# Designing a minibinder against a DUF6970 domain

The target was a DUF6970 domain-containing protein from Flavobacteriaceae, possibly a single domain of it. Its site combined aromatic strand residues with neighbouring loops and a short helical stretch.

Target sequence: MKKLTLIICIILSISSCEKNDDEINYPTCLQTRINNFIENYGVQNPRSNIKKYTYQNQSVYIFYANNVSDEHFSVIDENCNTICSFGSIAGNNTCDNWESAELIETVWTDNR

Starting 76-residue minibinder: SEQDREFRRFLRRVRRFLRRFQRGELSEEEAEREFQEFEEEFQEYRQYPEFRNDGQFQFRYQQFKDDRQEFRRRQQ

A model of the two together, with the target as the first chain:
């Protein structure tokens, strides 16, 4: 809330004809996945979110749906192609050296 | 094996802890203690390639580091 207030004050000083929503900081192809999730599932606790990482010299994303206890997680690139995955059901990790990944930020949180 | 069962139990404990933290169910003191204790266990398992290279391990350890960073941010 307080952080949003500070941003609003700055935005008002520019008198833009186009209101700035906070810029989407994830590939637009992820919006489809977000919309499908929202249509099929309610708010989760903990909240569903998407995190962005640097991995193998590229930006990658993981969608933490948080809707089941034992999830399969895909690491996806800027074009929403799956690079590799983590599967508790499938067994072994197909992501080489995921320990080297660096979290950049949370780019979406389900705030419904 | 017994070691594998203990390892899988550890990963389930981590998952449960992180959910409780994310739900706000822990006091600051409890969270600080648990983050430190789990970090020590992660480092113990990381010494062995069969655990360090396990997909669930890598995934949970990254989640753990993400949440610990968030916890430290809240303490400012």
């Amino acid at each position: 809330m307080k952080k949003l207030t500070l941003i609003i004050c700055i935005i008002l000083s520019i008198s833009s004809c186009e209101k700035n929503d906070d810029e989407i900081n994830y590939p637009t192809c992820l919006q489809t996945r977000i919309n499908n999730f929202i249509e099929n599932y309610g708010v989760q606790n903990p909240r569903s979110n998407i995190k962005k990482y640097t991995y193998q010299n590229q930006s990658v994303y993981i969608f933490y749906a948080n809707n089941v206890s034992d999830e399969h997680f895909s690491v996806i690139d800027e074009n929403c192609n799956t690079i590799c995955s983590f599967g508790s059901i499938a067994g072994n990790n197909t992501c080489d050296n995921w320990e080297s990944a660096e979290l950049i930020e949370t780019v979406w949180t389900d705030n419904r | 094996s017994e070691q594998d069962r203990e390892f899988r139990r550890f990963l389930r404990r981590v998952r449960r802890f992180l959910r409780r933290f994310q739900r706000g169910e822990l006091s600051e003191e409890e969270a600080e203690r648990e983050f430190q204790e789990f970090e020590e266990e992660f480092q113990e398992y990381r010494q062995y390639p069969e655990f360090r290279n396990d997909g669930q391990f890598q995934f949970r350890y990254q989640q753990f580091k993400d949440d610990r960073q968030e916890f430290r941010r809240r303490q400012q």

All structures and binding outcomes here came from a model, and none was measured. Each trial was made from, and compared with, the best design so far, called the baseline. Substituted residues always belong to the binder, and their contact partners to the target.

## 1. F59Y and D66R

In binder helix 4, Phe59 rested against target Tyr64, Phe73 and Phe86, while Asp66 met Lys51 and Leu103 and hydrogen-bonded to Tyr53. Substituting both gave a large predicted loss, with no reliable binding pose. A hydroxyl may have suited the aromatic patch poorly, or arginine may have been repelled by target Lys51.

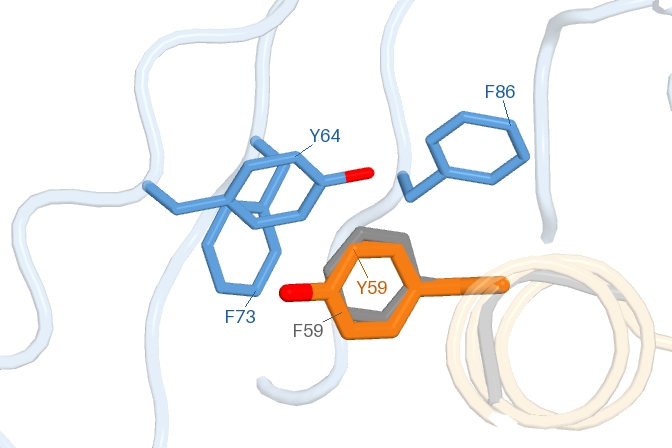
F59Y overlaid on the earlier pose beside Tyr64, Phe73 and Phe86, with the old side chain gray, the new one orange and target residues blue. Each close-up shows one of several predicted models, with close polar atoms joined by dashes; the discussion ignores those that don't recur across predictions.

## 2. R19V, Q56R and Q58F

Arg19, in helix 1, grazed target Pro46. In helix 4, Gln56 touched Ser88, and Gln58 brushed Phe86, Asn93 and Trp98. The substitutions were predicted to impair binding. The variant could not be placed with confidence, and those modest original contacts did not explain why.

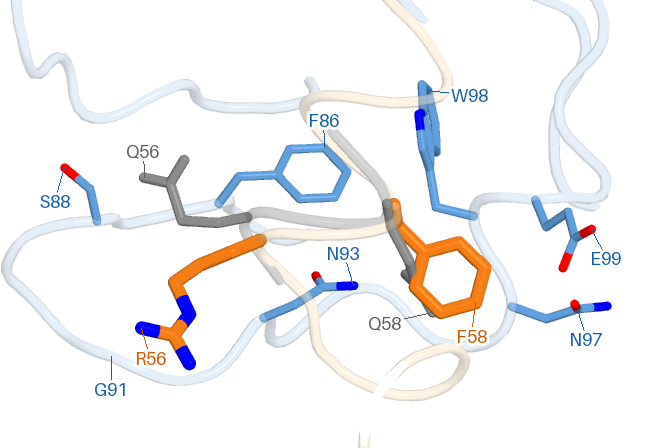
Q58F and Q56R overlaid on the earlier pose near Phe86, Ser88 and Trp98.

## 3. R46Q and R73E

Arg46, in helix 2, formed a salt bridge with target Glu99, while Arg73, in helix 4, had no lasting partner. A predicted loss followed, and the pose became uncertain. Glutamine could not preserve the charge pairing, and both substitutions made the binder more negative, perhaps a drawback at an acidic site.

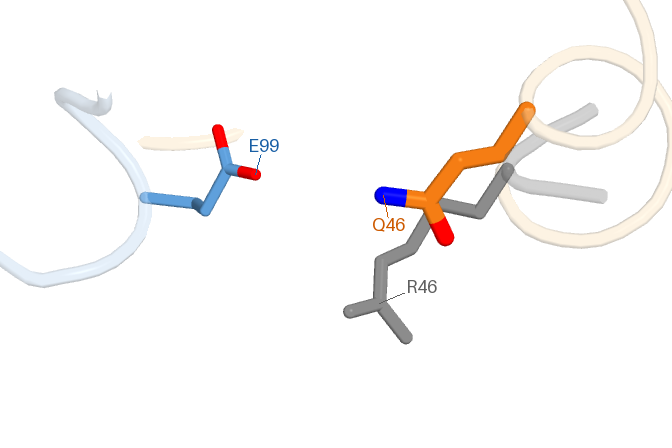
R46Q beside target Glu99.

## 4. R23K and F59W

Arg23, in helix 1, lay against target Asn45 and hydrogen-bonded to its backbone, and Phe59 occupied the aromatic patch. This pair was predicted to impair binding and yielded no dependable pose. Tryptophan may have been too bulky, although the lysine could also have contributed.

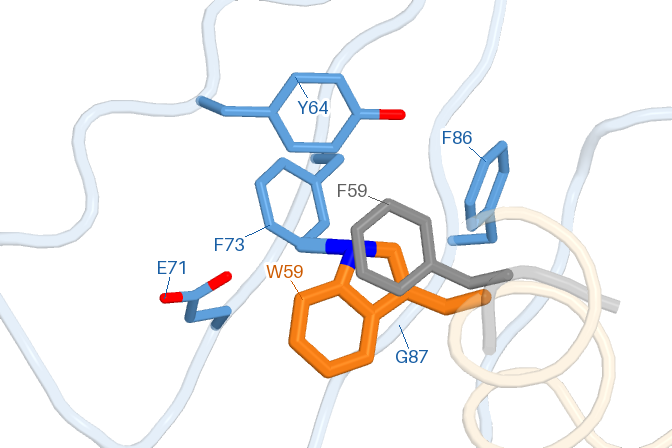
F59W with Tyr64, Phe73 and Phe86.

## 5. R19H, F59V and Q63R

Arg19 skimmed target Pro46, Phe59 sat on the aromatic patch, and Gln63, also in helix 4, touched Tyr64. Predicted binding was essentially unchanged, so the baseline stayed.

His19 settled against Pro46. Val59 kept Phe73 but traded Tyr64 and Phe86 for Glu71 and Gly87. Arg63 lay along Tyr64 and Phe73, hydrogen-bonded to Asn66 and formed a salt bridge with Glu71, possibly compensating for the missing ring.

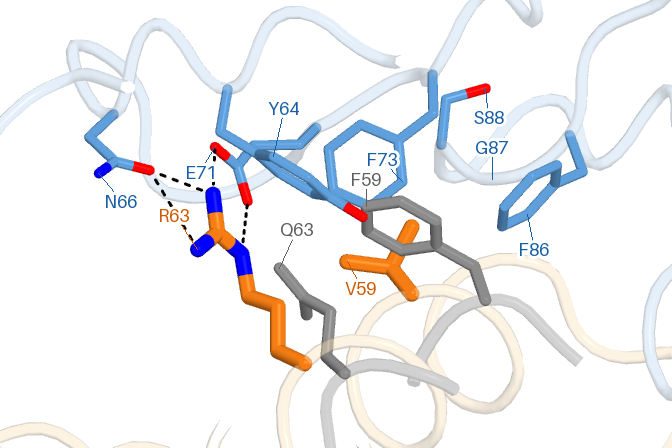
F59V and Q63R with Tyr64, Asn66, Glu71 and Phe73.

## 6. Q47E and G55P

Gln47, in helix 2, had no persistent contact, and Gly55, in helix 4, lightly touched target Phe86 and Asn93. The result was a predicted loss, without a trustworthy pose. Proline may have distorted the helix or crowded the target, and the added negative charge may have hurt too.

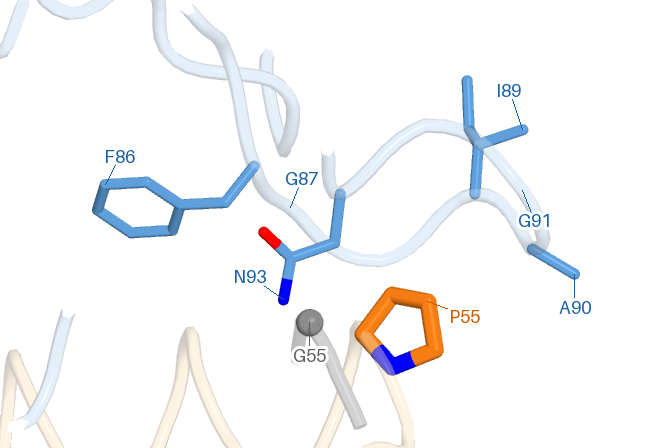
G55P near Phe86 and Asn93.

## 7. R15F and F59V

Arg15, in helix 1, touched target Ser69 and hydrogen-bonded to its backbone, while Phe59 met the aromatic patch. Binding was predicted to suffer, and no pose was convincing. Valine had been tolerated in trial 5, so the cost probably came from losing Arg15 or from lacking that trial's accompanying substitutions.

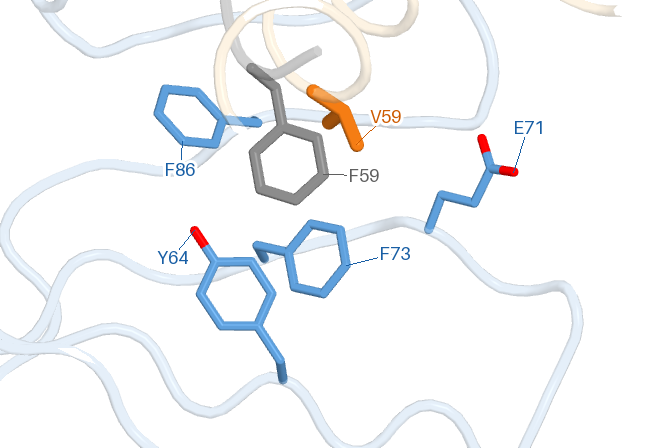
F59V beside Tyr64, Glu71, Phe73 and Phe86.

## 8. R23A, R46Y and Q62R

Arg23 bonded to the backbone of target Asn45, Arg46 paired with Glu99, and Gln62, in helix 4, rested on Tyr53 and Trp98. Together the substitutions were predicted to improve binding, and all three entered the baseline.

Ala23 and Tyr46 had no stable partners in this model, and binder Gln56 left Ser88. Arg62 stayed against Trp98 and added hydrogen bonds to the backbones of Trp98 and Ala101. Arginine's reach toward backbone carbonyls was a plausible source of the gain, though it was not tested alone. The original Glu99 salt bridge was evidently dispensable in this combination.

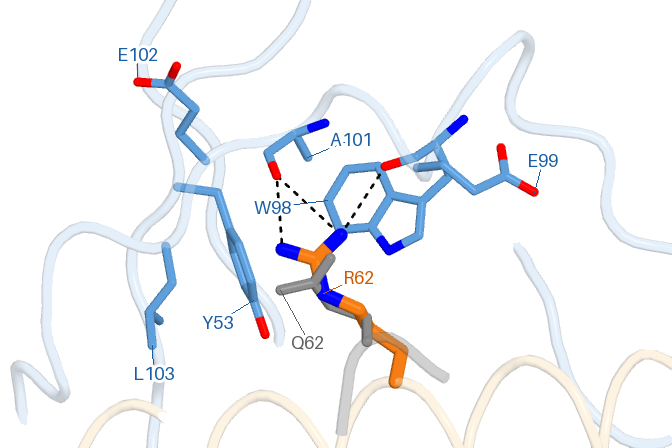
Q62R with Tyr53, Trp98 and Ala101.

## 9. Q56L

In the new baseline, Gln56 touched target Asp70 and hydrogen-bonded to the Glu71 backbone, while its own backbone bonded to that of Gly87. This single substitution produced a large predicted gain and was carried forward.

The binder shifted, and Leu56 lay against Gly87. Glycine leaves the backbone exposed, so a nonpolar side chain can approach closely. Leucine probably favored a better overall seating, worth more than the original hydrogen bonds.

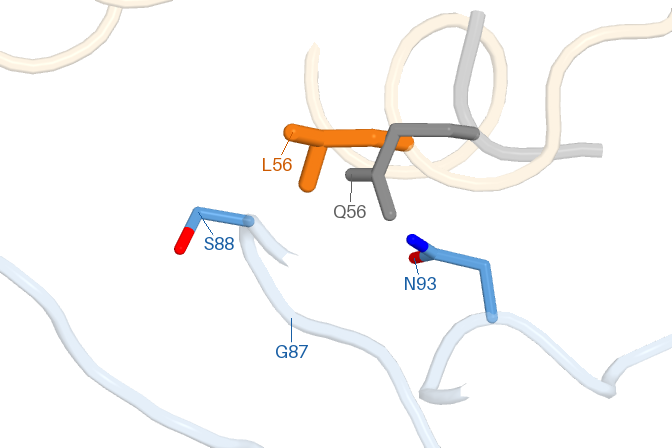
Q56L near Gly87, Ser88 and Asn93, with the old binder overlaid on the new pose.

## 10. L56M, R62W and D66E

Leu56 touched target Gly87, Arg62 lay on Trp98 and bonded to the Ala101 backbone, and Asp66 met Leu103. The combination was predicted to impair binding severely, leaving the pose unresolved. Tryptophan lacks arginine's flexible reach and charge, making it one suspect among the three.

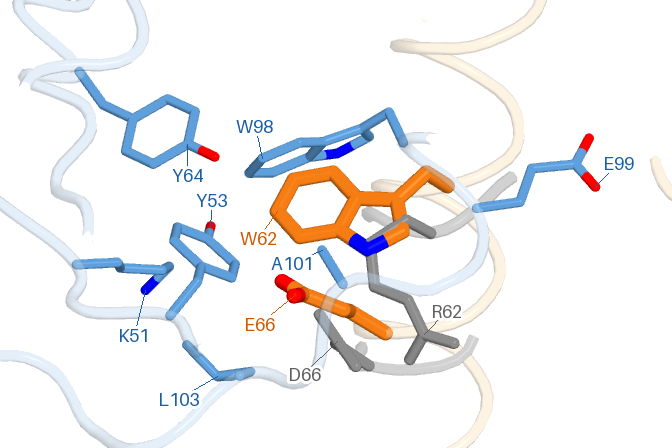
R62W and D66E near Trp98, Ala101 and Leu103.

## 11. Q22P and Q58I

Gln22, in helix 1, rested against target Pro46. Gln58 now touched Glu99 and hydrogen-bonded to the backbones of Trp98 and Glu99. The predicted loss was large, and no credible pose emerged. Isoleucine's side chain cannot make those bonds, and proline may have disrupted helix 1.

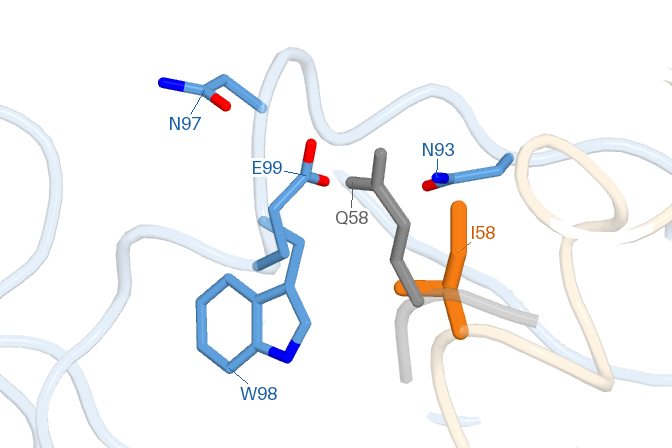
Q58I beside Trp98 and Glu99.

## 12. G55N, L56I and D66A

Gly55 brushed target Phe86 and Asn93, Leu56 met Gly87, and Asp66 touched Leu103. These substitutions brought a steep predicted loss and an uncertain placement. Asparagine may have crowded the target, or the branching of isoleucine may have fitted the helix poorly. Alanine also offered less reach toward Leu103.

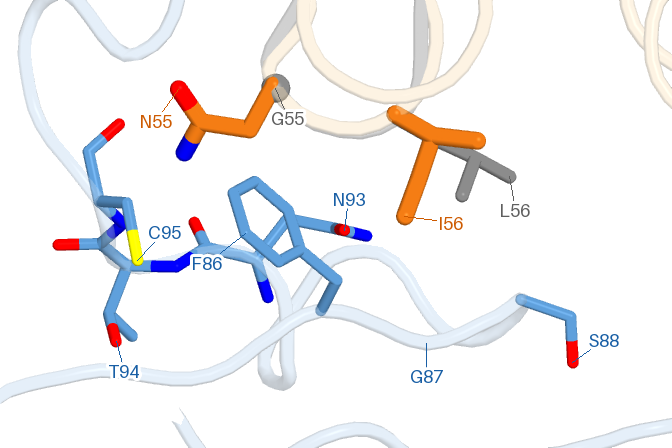
L56I and G55N overlaid on the earlier pose near Phe86, Gly87 and Asn93.

## 13. L56M and R60Y

Leu56 sat against target Gly87, and Arg60, one turn along helix 4, grazed Phe73. The pair was predicted to improve binding and became part of the baseline.

Met56 reached Phe86, Ser88 and Ile89, and Tyr60 also met Ile89. From helix 1, binder Arg8 and Leu11 closed onto Ile89, with Arg8 bonding to its backbone, while Phe59 lost a contact with Trp98. Enclosing this hydrophobic loop residue probably drove the gain, though neither substitution could be credited alone. Methionine's success here suggested that trial 10 had suffered from its other substitutions or from lacking Tyr60.

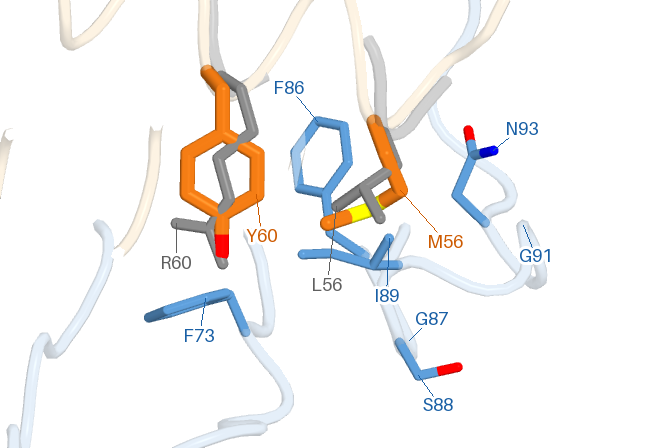
L56M and R60Y with Phe86, Ser88 and Ile89.

## 14. M56E

Met56 lay across target Phe86, Ser88 and Ile89. Glutamate in its place was predicted to impair binding sharply. Glu56 found no lasting partner, and binder Arg8 and Leu11 lost their hold on Ile89. A carboxylate is costly to bury against nonpolar groups, which probably undid the surrounding cluster.

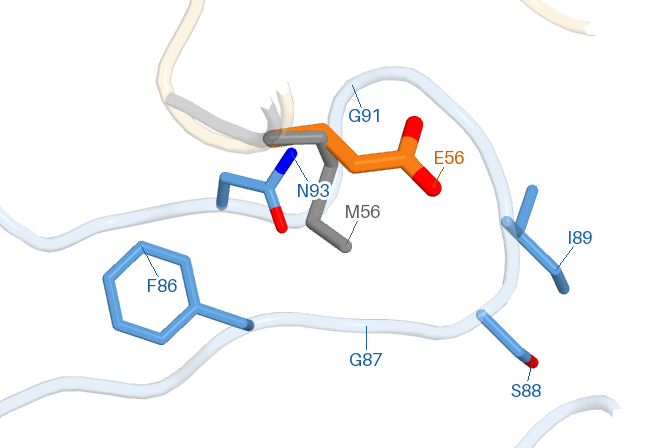
M56E near Phe86, Ser88 and Ile89.

## 15. R19N and F59Y

By now Arg19 touched target Ser69, bonded to the backbones of Val68 and Ser69, and formed a salt bridge with Glu71. Phe59 remained on the aromatic patch. A large predicted loss resulted, with no secure pose. Asparagine lacked the charge and length for that network. Tyr59 had also featured in trial 1's loss, but again was not isolated.

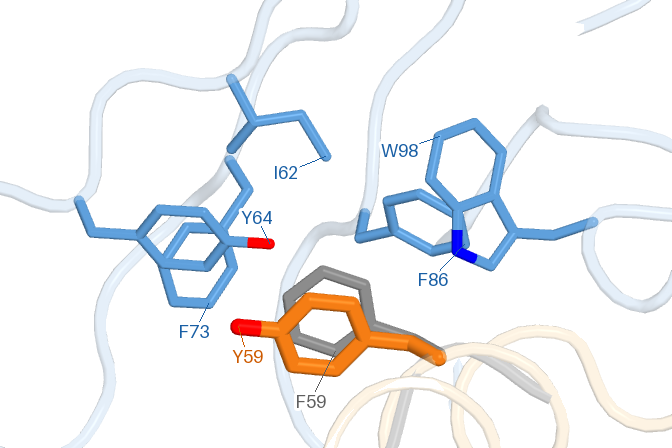
F59Y overlaid on the earlier pose among Tyr64, Phe73 and Phe86.

## 16. R8Q, Y46L and M56F

Arg8 lay against target Ile89 and Ala90 and bonded to the Ile89 backbone. Tyr46 now touched and hydrogen-bonded to Glu99, and Met56 met Phe86, Ser88 and Ile89. The substitutions were predicted to impair binding greatly.

The binder moved. Gln8 had no regular partner, Leu46 touched Glu99 without the bond, and Phe56 met Ser88, Ile89 and Gly91. Binder Leu11 and Arg12 left Ile89, and Arg15 lost its Ser69 bond. New contacts from binder Arg52, Asn53 and Gly55 apparently could not offset the loosening of helix 1.

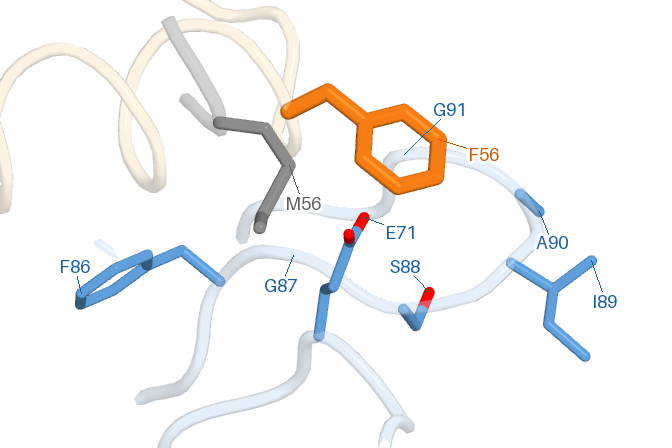
M56F beside Ser88, Ile89 and Gly91.

## 17. R19E and Y60M

Arg19 engaged target Val68, Ser69 and Glu71, while Tyr60 rested on Ile89. This pair caused a heavy predicted loss and gave no reliable pose. Reversing the charge beside Glu71 probably replaced attraction with repulsion, though losing the tyrosine ring may have added to the cost.

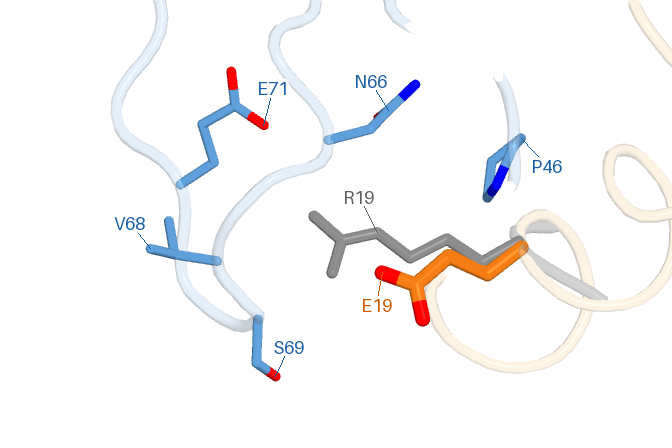
R19E overlaid on the earlier pose near Val68, Ser69 and Glu71.

## 18. R15H and Q58Y

Arg15 bonded to the target Ser69 backbone, formed a salt bridge with Asp70 and touched Ile89. Gln58 lay against Trp98 and Glu99 and bonded to their backbones. Predicted binding fell markedly, and the placement was uncertain. Histidine is shorter and mostly neutral, and tyrosine probably could not reproduce glutamine's bonding geometry.

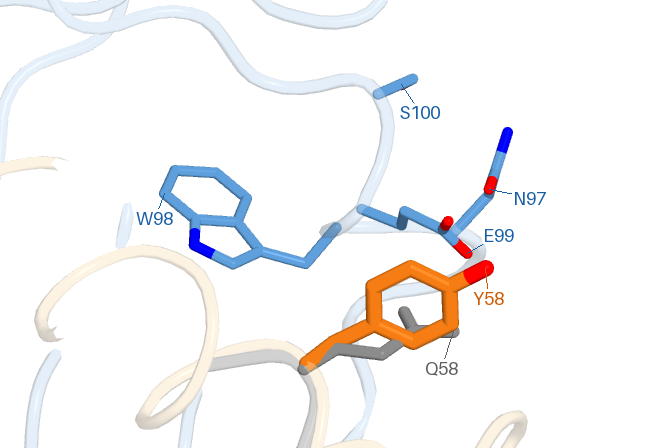
Q58Y overlaid on the earlier pose beside Trp98 and Glu99.

## 19. R8V, R15K and G55A

Arg8 held target Ile89 and Ala90, Arg15 bridged Ser69, Asp70 and Ile89, and Gly55 skimmed Phe86 and Asn93. The outcome was a large predicted loss, without a dependable pose. Valine removed a side-chain hydrogen-bond donor, lysine kept the charge but not arginine's broad bonding group, and even alanine may have crowded position 55.

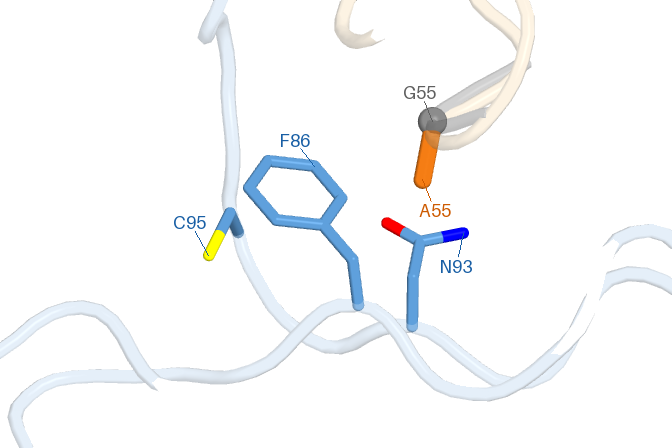
G55A overlaid on the earlier pose near Phe86, Asn93 and Cys95.

## The resulting design

The best design came from trial 13 and carried R23A, R46Y, Q56M, R60Y and Q62R. It showed a large predicted gain over the start, with a confidently modelled interface.

Final sequence: SEQDREFRRFLRRVRRFLRRFQAGELSEEEAEREFQEFEEEFQEYYQYPEFRNDGMFQFYYRQFKDDRQEFRRRQQ

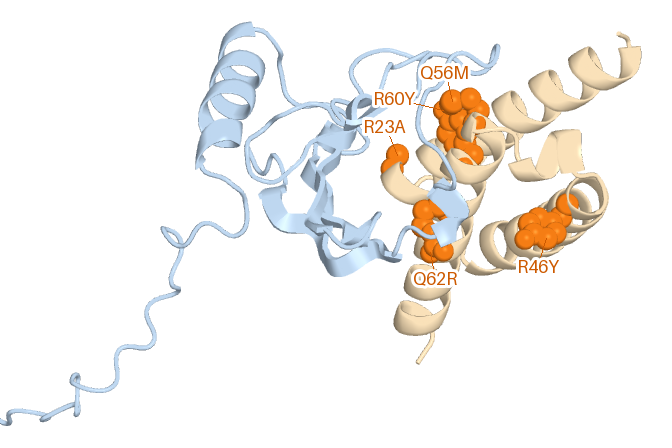
The final complex, with the target pale blue, the binder pale orange and side chains differing from the start as orange spheres.

## What this target wants

The predictions favored a nonpolar core. Binder Phe59 covered target Tyr64, Phe73 and Phe86, while Met56, Tyr60, Leu11 and nearby arginines surrounded target Ile89. Position 56 had the clearest evidence: leucine was favored over glutamine, methionine served well alongside Tyr60, and glutamate was strongly disfavored.

Around that core, the models favored long hydrogen-bond donors. Binder Arg15 and Arg19 paired with target Asp70 and Glu71, while Arg8, Gln58 and Arg62 bonded to exposed target backbone. At the edges, binder Tyr46 bonded to Glu99, and Gln22 and Ala23 lay against Pro46.

The predictions argued against acidic residues at binder positions 19 and 56, rings larger than phenylalanine at 59, replacing Gly55 or Gln58, shortening the interface arginines, and placing proline in the contacting helices. Apart from position 56, these cautions rested on combined substitutions and were therefore less certain.